Changing a nanobody against Vibrio acylphosphatase

The target is acylphosphatase from Vibrio: MMPKGMKFKICGKVQGVGFRYHTAYFALSIGLTGYAKNLVEGDVEVVAFGTDTQLVQMAEFLVKGPRGSRVDGVVKEEIVDTAKRYNGFNIL

The starting nanobody, numbered sequentially along its chain, is: QVQLQESGGGLVMTGGSLRLSCAVSGRTFSTYNFAWFRQAPGKEREFVSGMESDGSITYSADSVKDRFTISRDKTKNTVYLQMNSLKPEDTAVYYCAAYRDTGLIFTNRAKFYDYWGQGTQVTVSS

Backbone model:
């Protein structure tokens, strides 16, 4: 069975505070692949592929936010089957 | 549609504990995200603690993080706020609030909460 994909959009004080670095480090530590990307409007987009358990762990991490950030909201959307996959977890 | 009624407020000494209850009525308890907000006189309503609809994710504002815990009892259709180590600056009217979970799994912004209780007063004395 293929890994499940999830897209998150995080708003708050999440750019310029190490958010993407800490998120990528956490994702790699639990075995997720994907990316964390700064969006023009100031939000961060996180795309992650993994097991249901790993994706719940990612959601919990994002809602709490790493040290130095302030998370004001998180939107979650399941990724409908796509051919694009990632090796490792990238910062974009 | 959901209706919310808070209870459990009162006067408590600094360092004391209090548990607030939010009775939830309506068709579907489990499809809503819940939160507690508070409002001190002359101040804006501020986020205190929140819970995702399935209960798997909770979190609290930094000012109360290690002292307040949100929880729920699905059999009683009730959301709780356990408040420990209370301080005078916790004095406020506490509100239970909810919005339907359609993908926004967390927000600390009051404008996204569609349903509100009438509030319960908590007063912490020195």
């Amino acid at each position: 069975m293929m890994p499940k994909g999830m897209k998150f959009k995080i708003c708050g004080k999440v750019q310029g505070v190490g958010f993407r670095y800490h998120t990528a480090y956490f994702a790699l530590s639990i075995g997720l692949t994907g990316y964390a990307k700064n969006l023009v409007e100031g939000d961060v987009e996180v795309v992650a592929f993994g097991t249901d358990t790993q994706l719940v762990q990612m959601a919990e991490f994002l809602v709490k936010g790493p040290r130095g950030s302030r998370v004001d909201g998180v939107v979650k959307e399941e990724i409908v089957d796509t051919a694009k996959r990632y090796n490792g977890f990238n910062i974009l | 549609q959901v209706q919310l009624q808070e209870s459990g407020g009162g006067l408590v000494m600094t360092g004391g504990s209090l548990r607030l209850s939010c009775a939830v009525s309506g068709r579907t308890f489990s499809t809503y995200n819940f939160a507690w907000f508070r409002q001190a006189p002359g101040k804006e309503r501020e986020f205190v603690s929140g819970m995702e609809s399935d209960g798997s994710i909770t979190y609290s504002a930094d000012s109360v993080k290690d002292r307040f815990t949100i929880s729920r009892d699905k059999t009683k259709n009730t959301v709780y706020l356990q408040m420990n180590s209370l301080k005078p600056e916790d004095t406020a009217v506490y509100y239970c609030a909810a919005y339907r979970d359609t993908g926004l799994i967390f927000t600390n912004r009051a404008k996204f909460y569609d349903y509100w209780g009438q509030g319960t007063q908590v007063t912490v004395s020195s």

All structures and effects on binding described here are computed predictions, not measurements, and may be mistaken.

1. With the starting nanobody as the template, what does Ser56Leu + Arg109Gly do? Result: The candidate ranks worse and is set aside. In the template, Ser56 in the binder's CDR2 loop only grazes target Glu60, while Arg109 in CDR3 forms a salt bridge with target Asp72. The candidate has no reliable pose on the target. Glycine cannot supply the positive charge, which may explain the drop, but the two changes are not separated.

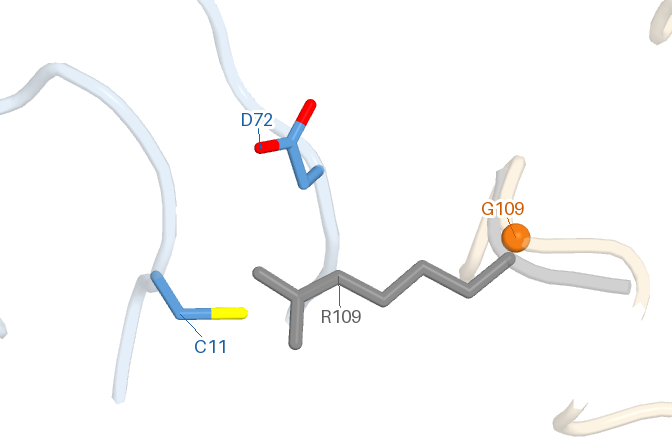
Arg109Gly near target Cys11 and Asp72, with the old side chain in gray, the new in orange and target residues in blue. These views use one predicted model apiece and draw its polar contacts as dashes; the description keeps to bonds found in a majority of the models.

2. How does Thr107Tyr + Asn108Arg fare in CDR3? Result: It ranks far worse. Thr107 lies lightly against target Asp72 and Gly73. Asn108 packs against Asp72 and hydrogen-bonds to it both backbone to backbone and through a side chain. With two bulkier residues here, no dependable pose emerges, even though arginine's charge complements aspartate.

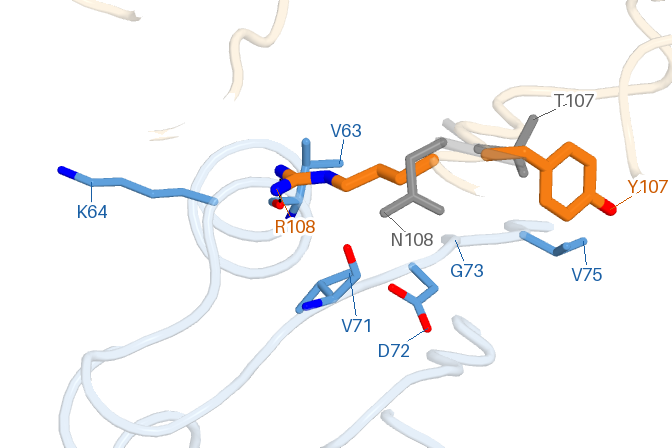
Asn108Arg and Thr107Tyr with target Val63, Lys64 and Val71 to Gly73.

3. What about Tyr59Ile + Asn108Tyr, one change in each loop? Result: This pair ranks worse than the template. It replaces both the CDR2 ring resting on target Val63 and the small amide beside target Asp72. The candidate's placement is uncertain, so neither new side chain can be assigned contacts or blame.

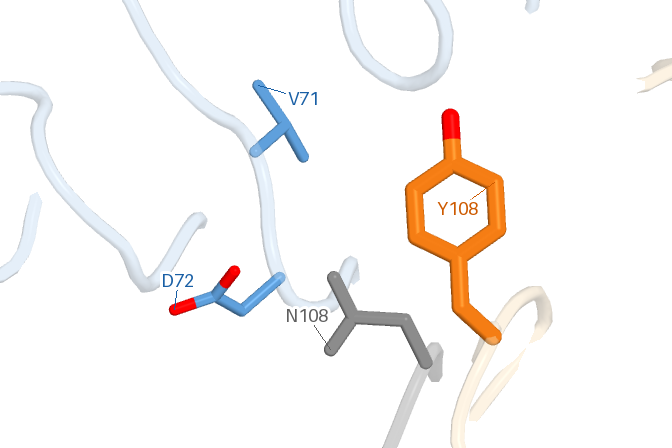
Asn108Tyr beside target Val71 and Asp72.

4. What happens with Asn108Glu alone? Result: The ranking is far worse, and no trustworthy pose is found. Glutamate is longer than asparagine, lacks its hydrogen-bond donor and brings a negative charge toward target Asp72. Lost bonding and repulsion are both plausible causes.

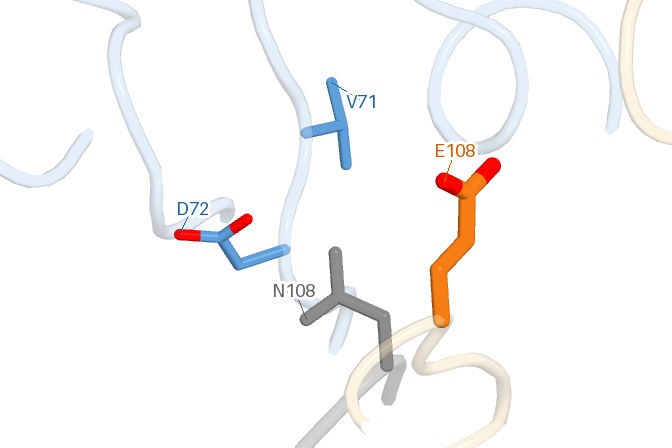
Asn108Glu with target Val71 and Asp72.

5. How does Tyr99Arg + Asn108Ile compare? Result: The candidate comes out far worse, with its binding mode unresolved. Tyr99 in CDR3 has no lasting contact with the target, though it could support the loop. Isoleucine's side chain cannot hydrogen-bond to target Asp72, so position 108 is the more direct suspect.

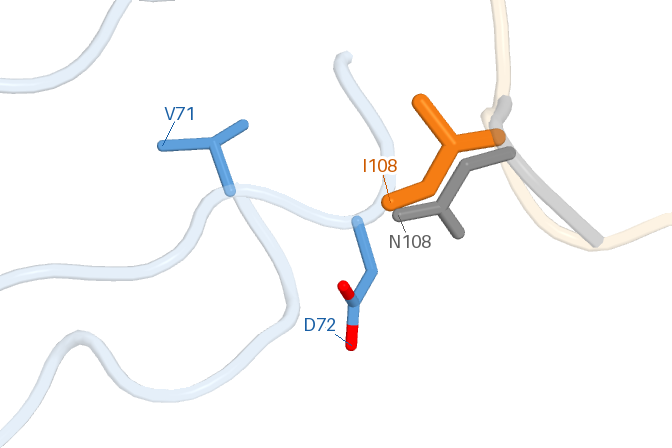
Asn108Ile next to target Val71 and Asp72.

6. What does the small, polar change Asn108Thr do? Result: It ranks worse, again without a convincing pose. Threonine can form hydrogen bonds, but it is shorter and branches close to the backbone. Polarity alone seems insufficient: asparagine's reach and shape probably matter at target Asp72.

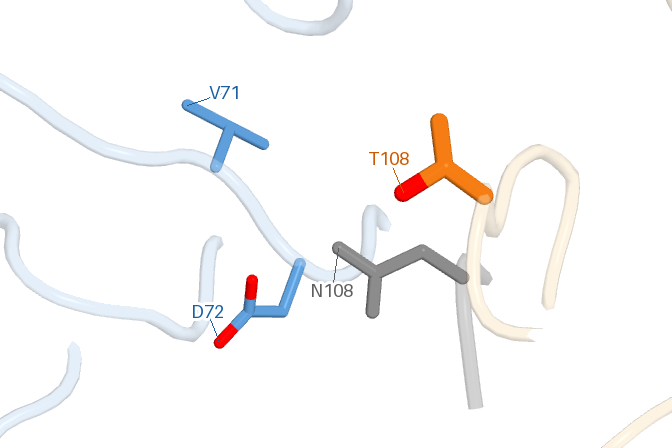
Asn108Thr alongside target Val71 and Asp72.

7. Where does Ile57Leu + Tyr59Phe in CDR2 land? Result: It ranks about level, so the template stays. Ile57 packs against Ala59, Glu60 and Val63 on a target helix, whereas Leu57 keeps only Glu60. Phe59 meets Val63 as tyrosine does, suggesting that the hydroxyl is dispensable. Binder Thr107 gains a hydrogen bond to the target's Asp72 backbone, which may offset the lost packing.

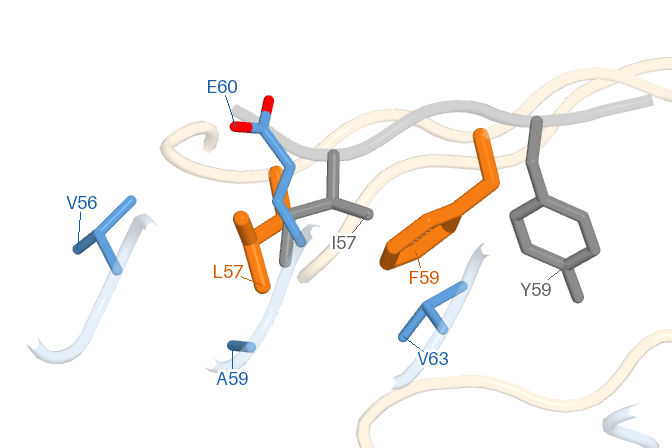
Ile57Leu and Tyr59Phe with target Val56, Ala59, Glu60 and Val63.

8. What follows from Gly103Glu + Leu104Phe in CDR3? Result: A far worse ranking follows. Gly103 makes a backbone hydrogen bond with Lys76 on a target strand, and Leu104 brushes target Val74 and Val75. The candidate cannot be placed with confidence. Losing glycine's flexibility or adding a ring may disturb the pairing of the two backbones.

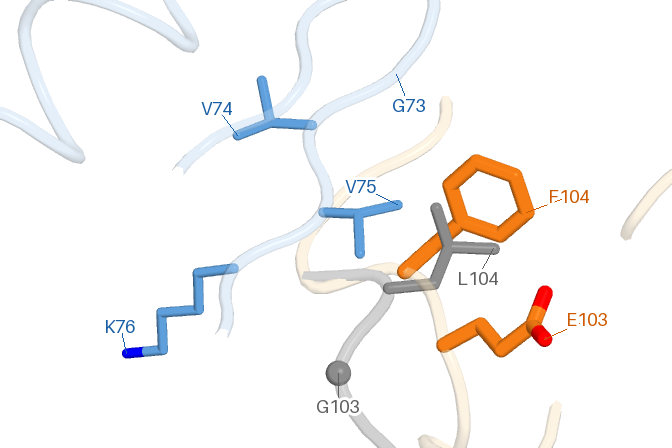
Leu104Phe and Gly103Glu along target Gly73 to Lys76.

9. How does Leu104Met + Phe106Leu do? Result: It ranks worse and yields no settled pose. Leu104 is peripheral, but Phe106 packs against the target's helix at Val63 and its strand from Val71 to Val74, with a backbone hydrogen bond to Val74. Leucine may be too small to span that surface, though methionine could also contribute.

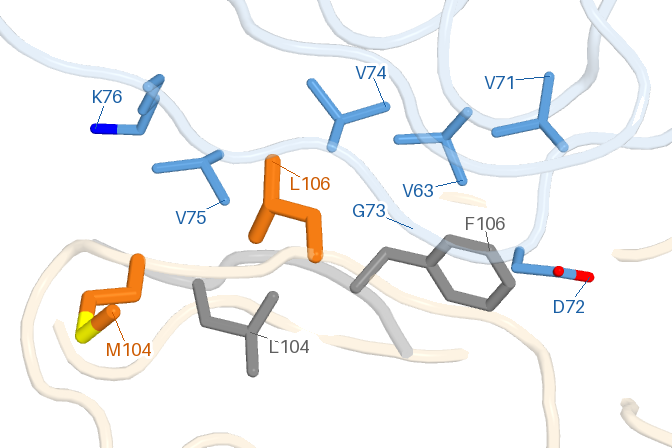
Phe106Leu and Leu104Met with target Val63 and Val71 to Lys76.

10. What is the effect of Thr58Gln + Phe106Tyr? Result: The candidate ranks better and becomes the template. Position 58 in CDR2 makes no persistent target contact before or after. Tyr106 keeps phenylalanine's packing and its backbone bond to target Val74, so a hydroxyl on the ring is tolerated. The contacts do not explain the gain or show which change produces it.

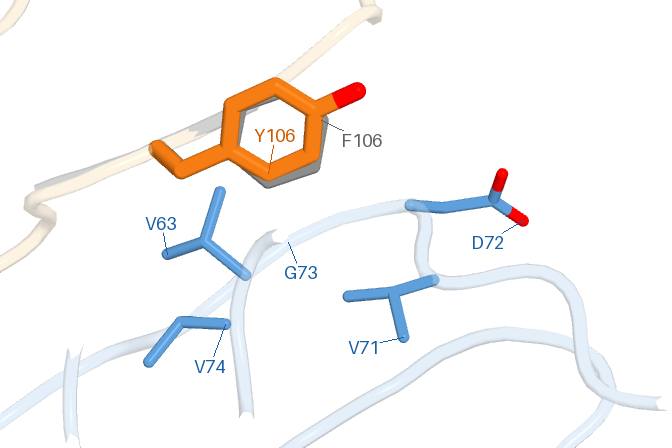
Phe106Tyr with target Val63 and Val71 to Val74.

11. On this template, what does Ile57Phe + Tyr106Leu do? Result: It ranks far worse, leaving the pose in doubt. A ring replaces the isoleucine against target Ala59 and Val63, while the ring between the target's helix and strand is removed. Both candidates with Leu106 rank worse, consistent with a preference for an aromatic residue, although each carries a second change.

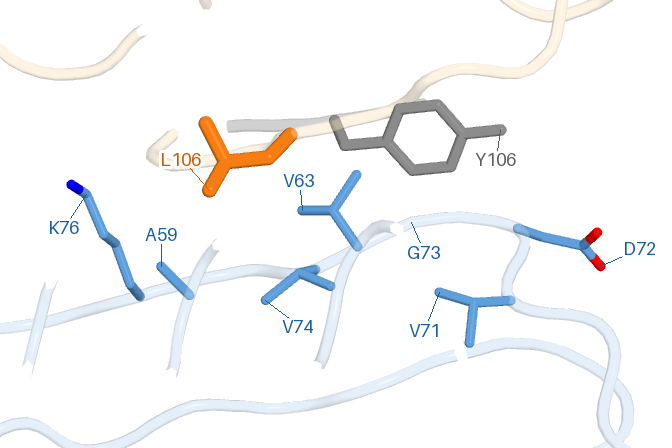
Tyr106Leu among target Ala59, Val63, Val71 to Val74 and Lys76.

12. And Ile57Phe + Thr107Leu? Result: This too ranks far worse, with no reliable placement. Phenylalanine may crowd the target helix where isoleucine fits. Leucine also enlarges position 107 beside target Asp72 and Gly73 and removes its hydroxyl, so either change could be responsible.

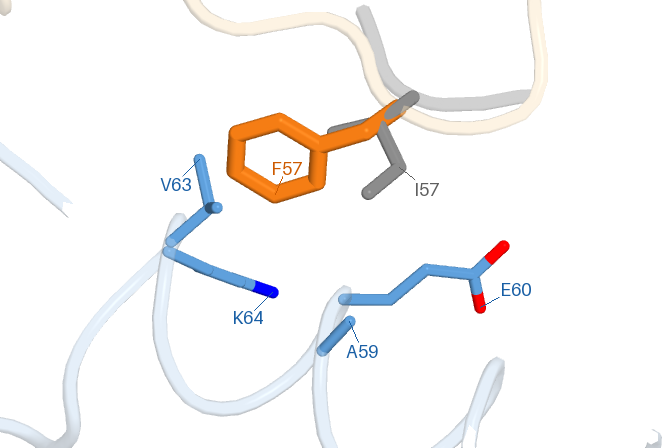
Ile57Phe, overlaid on the template's pose, with target Ala59, Glu60, Val63 and Lys64.

13. What does Tyr59Gln do by itself? Result: The ranking is better, and the change joins the template. Gln59 still packs against target Val63, so that contact needs no ring. Binder Tyr106 loses its contact with target Gly73. A slimmer side chain may sit more easily by the helix, but the contacts reveal no clear cause.

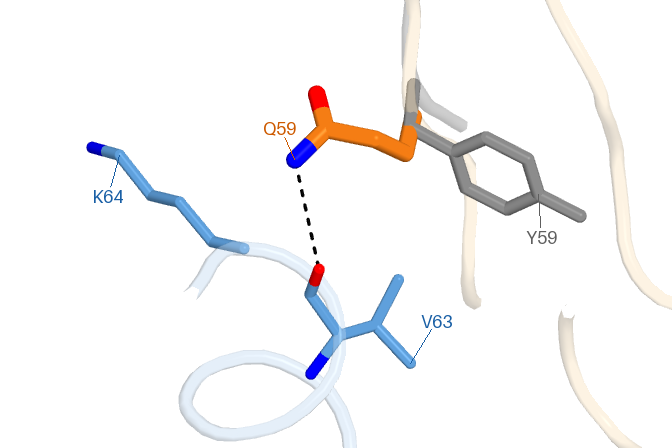
Tyr59Gln beside target Val63 and Lys64.

14. What comes of Asn108Ala? Result: It ranks far worse. Ala108 retains the backbone hydrogen bond to target Asp72 but loses the additional hydrogen bond and the packing. Elsewhere, binder Gln59 gains a hydrogen bond to the target's Lys64 backbone, and binder Leu104 leaves target Val75. Since the backbone bond survives, this is good evidence that the asparagine side chain itself matters to predicted binding.

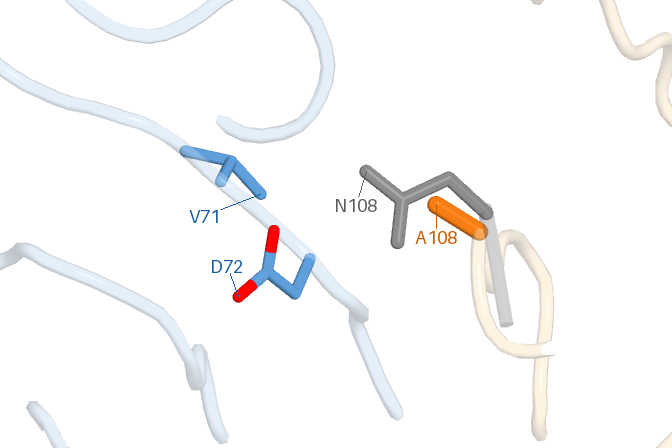
Asn108Ala with target Val71 and Asp72.

15. How does Thr107His fare? Result: The candidate ranks far worse. In this template Thr107 hydrogen-bonds to the target's Asp72 backbone. Histidine keeps that bond and adds packing on Asp72 and Gly73. Binder Glu52 also gains a salt bridge with target Lys76, and binder Tyr106 regains target Gly73. These additions do not explain the drop, and they show that more contacts need not mean stronger predicted binding.

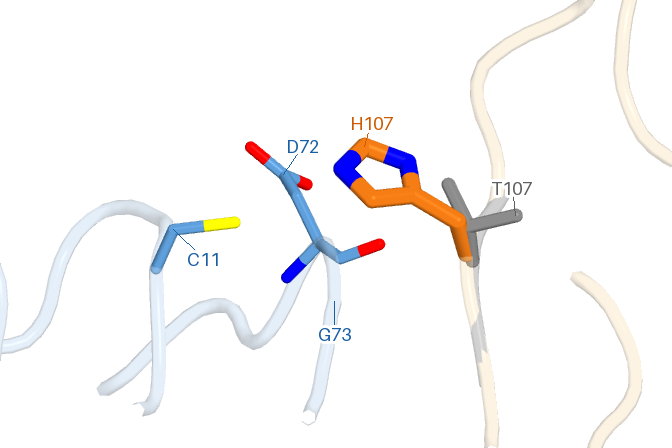
Thr107His near target Cys11, Asp72 and Gly73.

16. What does Ser56Gln + Gln59Val do in CDR2? Result: It ranks better, and both changes enter the template. Gln56 lightly touches target Val56 as well as Glu60, and Val59 maintains the packing on target Val63. Binder Tyr106 recovers target Gly73, while binder Leu104 loses its packing on target Val75. Valine against valine is a natural hydrophobic match, but the gain belongs to the pair of changes.

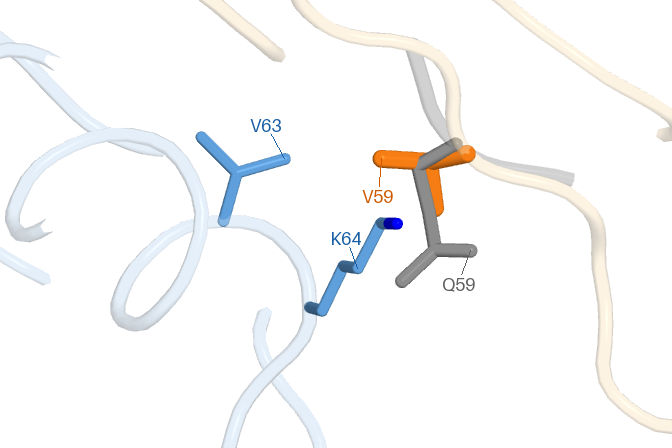
Gln59Val beside target Val63 and Lys64.

17. How does Leu104Tyr + Asn108Ala compare? Result: It ranks far worse, with no credible pose, and the template stands. Tyrosine replaces a leucine that only skims target Val74 and Val75, while alanine removes the amide at target Asp72. Asn108Ala is already costly alone in candidate 14, so this says little about Tyr104.

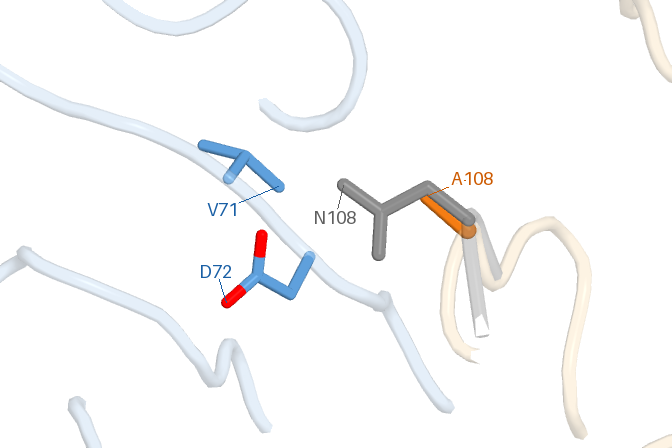
Asn108Ala next to target Val71 and Asp72.

The best design overall is candidate 16, which carries Ser56Gln + Thr58Gln + Tyr59Val + Phe106Tyr. It ranks far better than the starting nanobody, and its interface is predicted with confidence.

Its sequence is: QVQLQESGGGLVMTGGSLRLSCAVSGRTFSTYNFAWFRQAPGKEREFVSGMESDGQIQVSADSVKDRFTISRDKTKNTVYLQMNSLKPEDTAVYYCAAYRDTGLIYTNRAKFYDYWGQGTQVTVSS

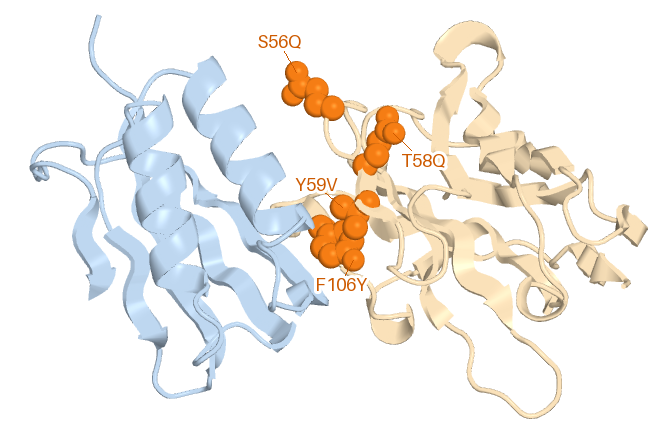
The final complex, with the target in pale blue, the binder in pale orange and the side chains that differ from the start as orange spheres.

For this target, the predictions favor a CDR3 that pairs with the exposed strand through backbone hydrogen bonds: binder Gly103 to target Lys76, Ile105 and Tyr106 to Val74, and Asn108 to Asp72. Asparagine is the clearest preference, since every candidate that replaces it ranks worse. Position 106 appears to want an aromatic ring reaching both the strand and target Val63, with hydrophobic Ile105 packing beside it. Position 107 suits the small, polar threonine.

Against the target helix, the predictions favor isoleucine at binder position 57, with leucine tolerated in one pairing, and a modest side chain such as valine or glutamine at 59 to meet target Val63. They argue against replacing Asn108 or putting histidine at 107. More tentatively, because the evidence comes from paired changes, they discourage leucine at 106, phenylalanine at 57, other bulky residues at 107, and giving up Gly103 or Arg109.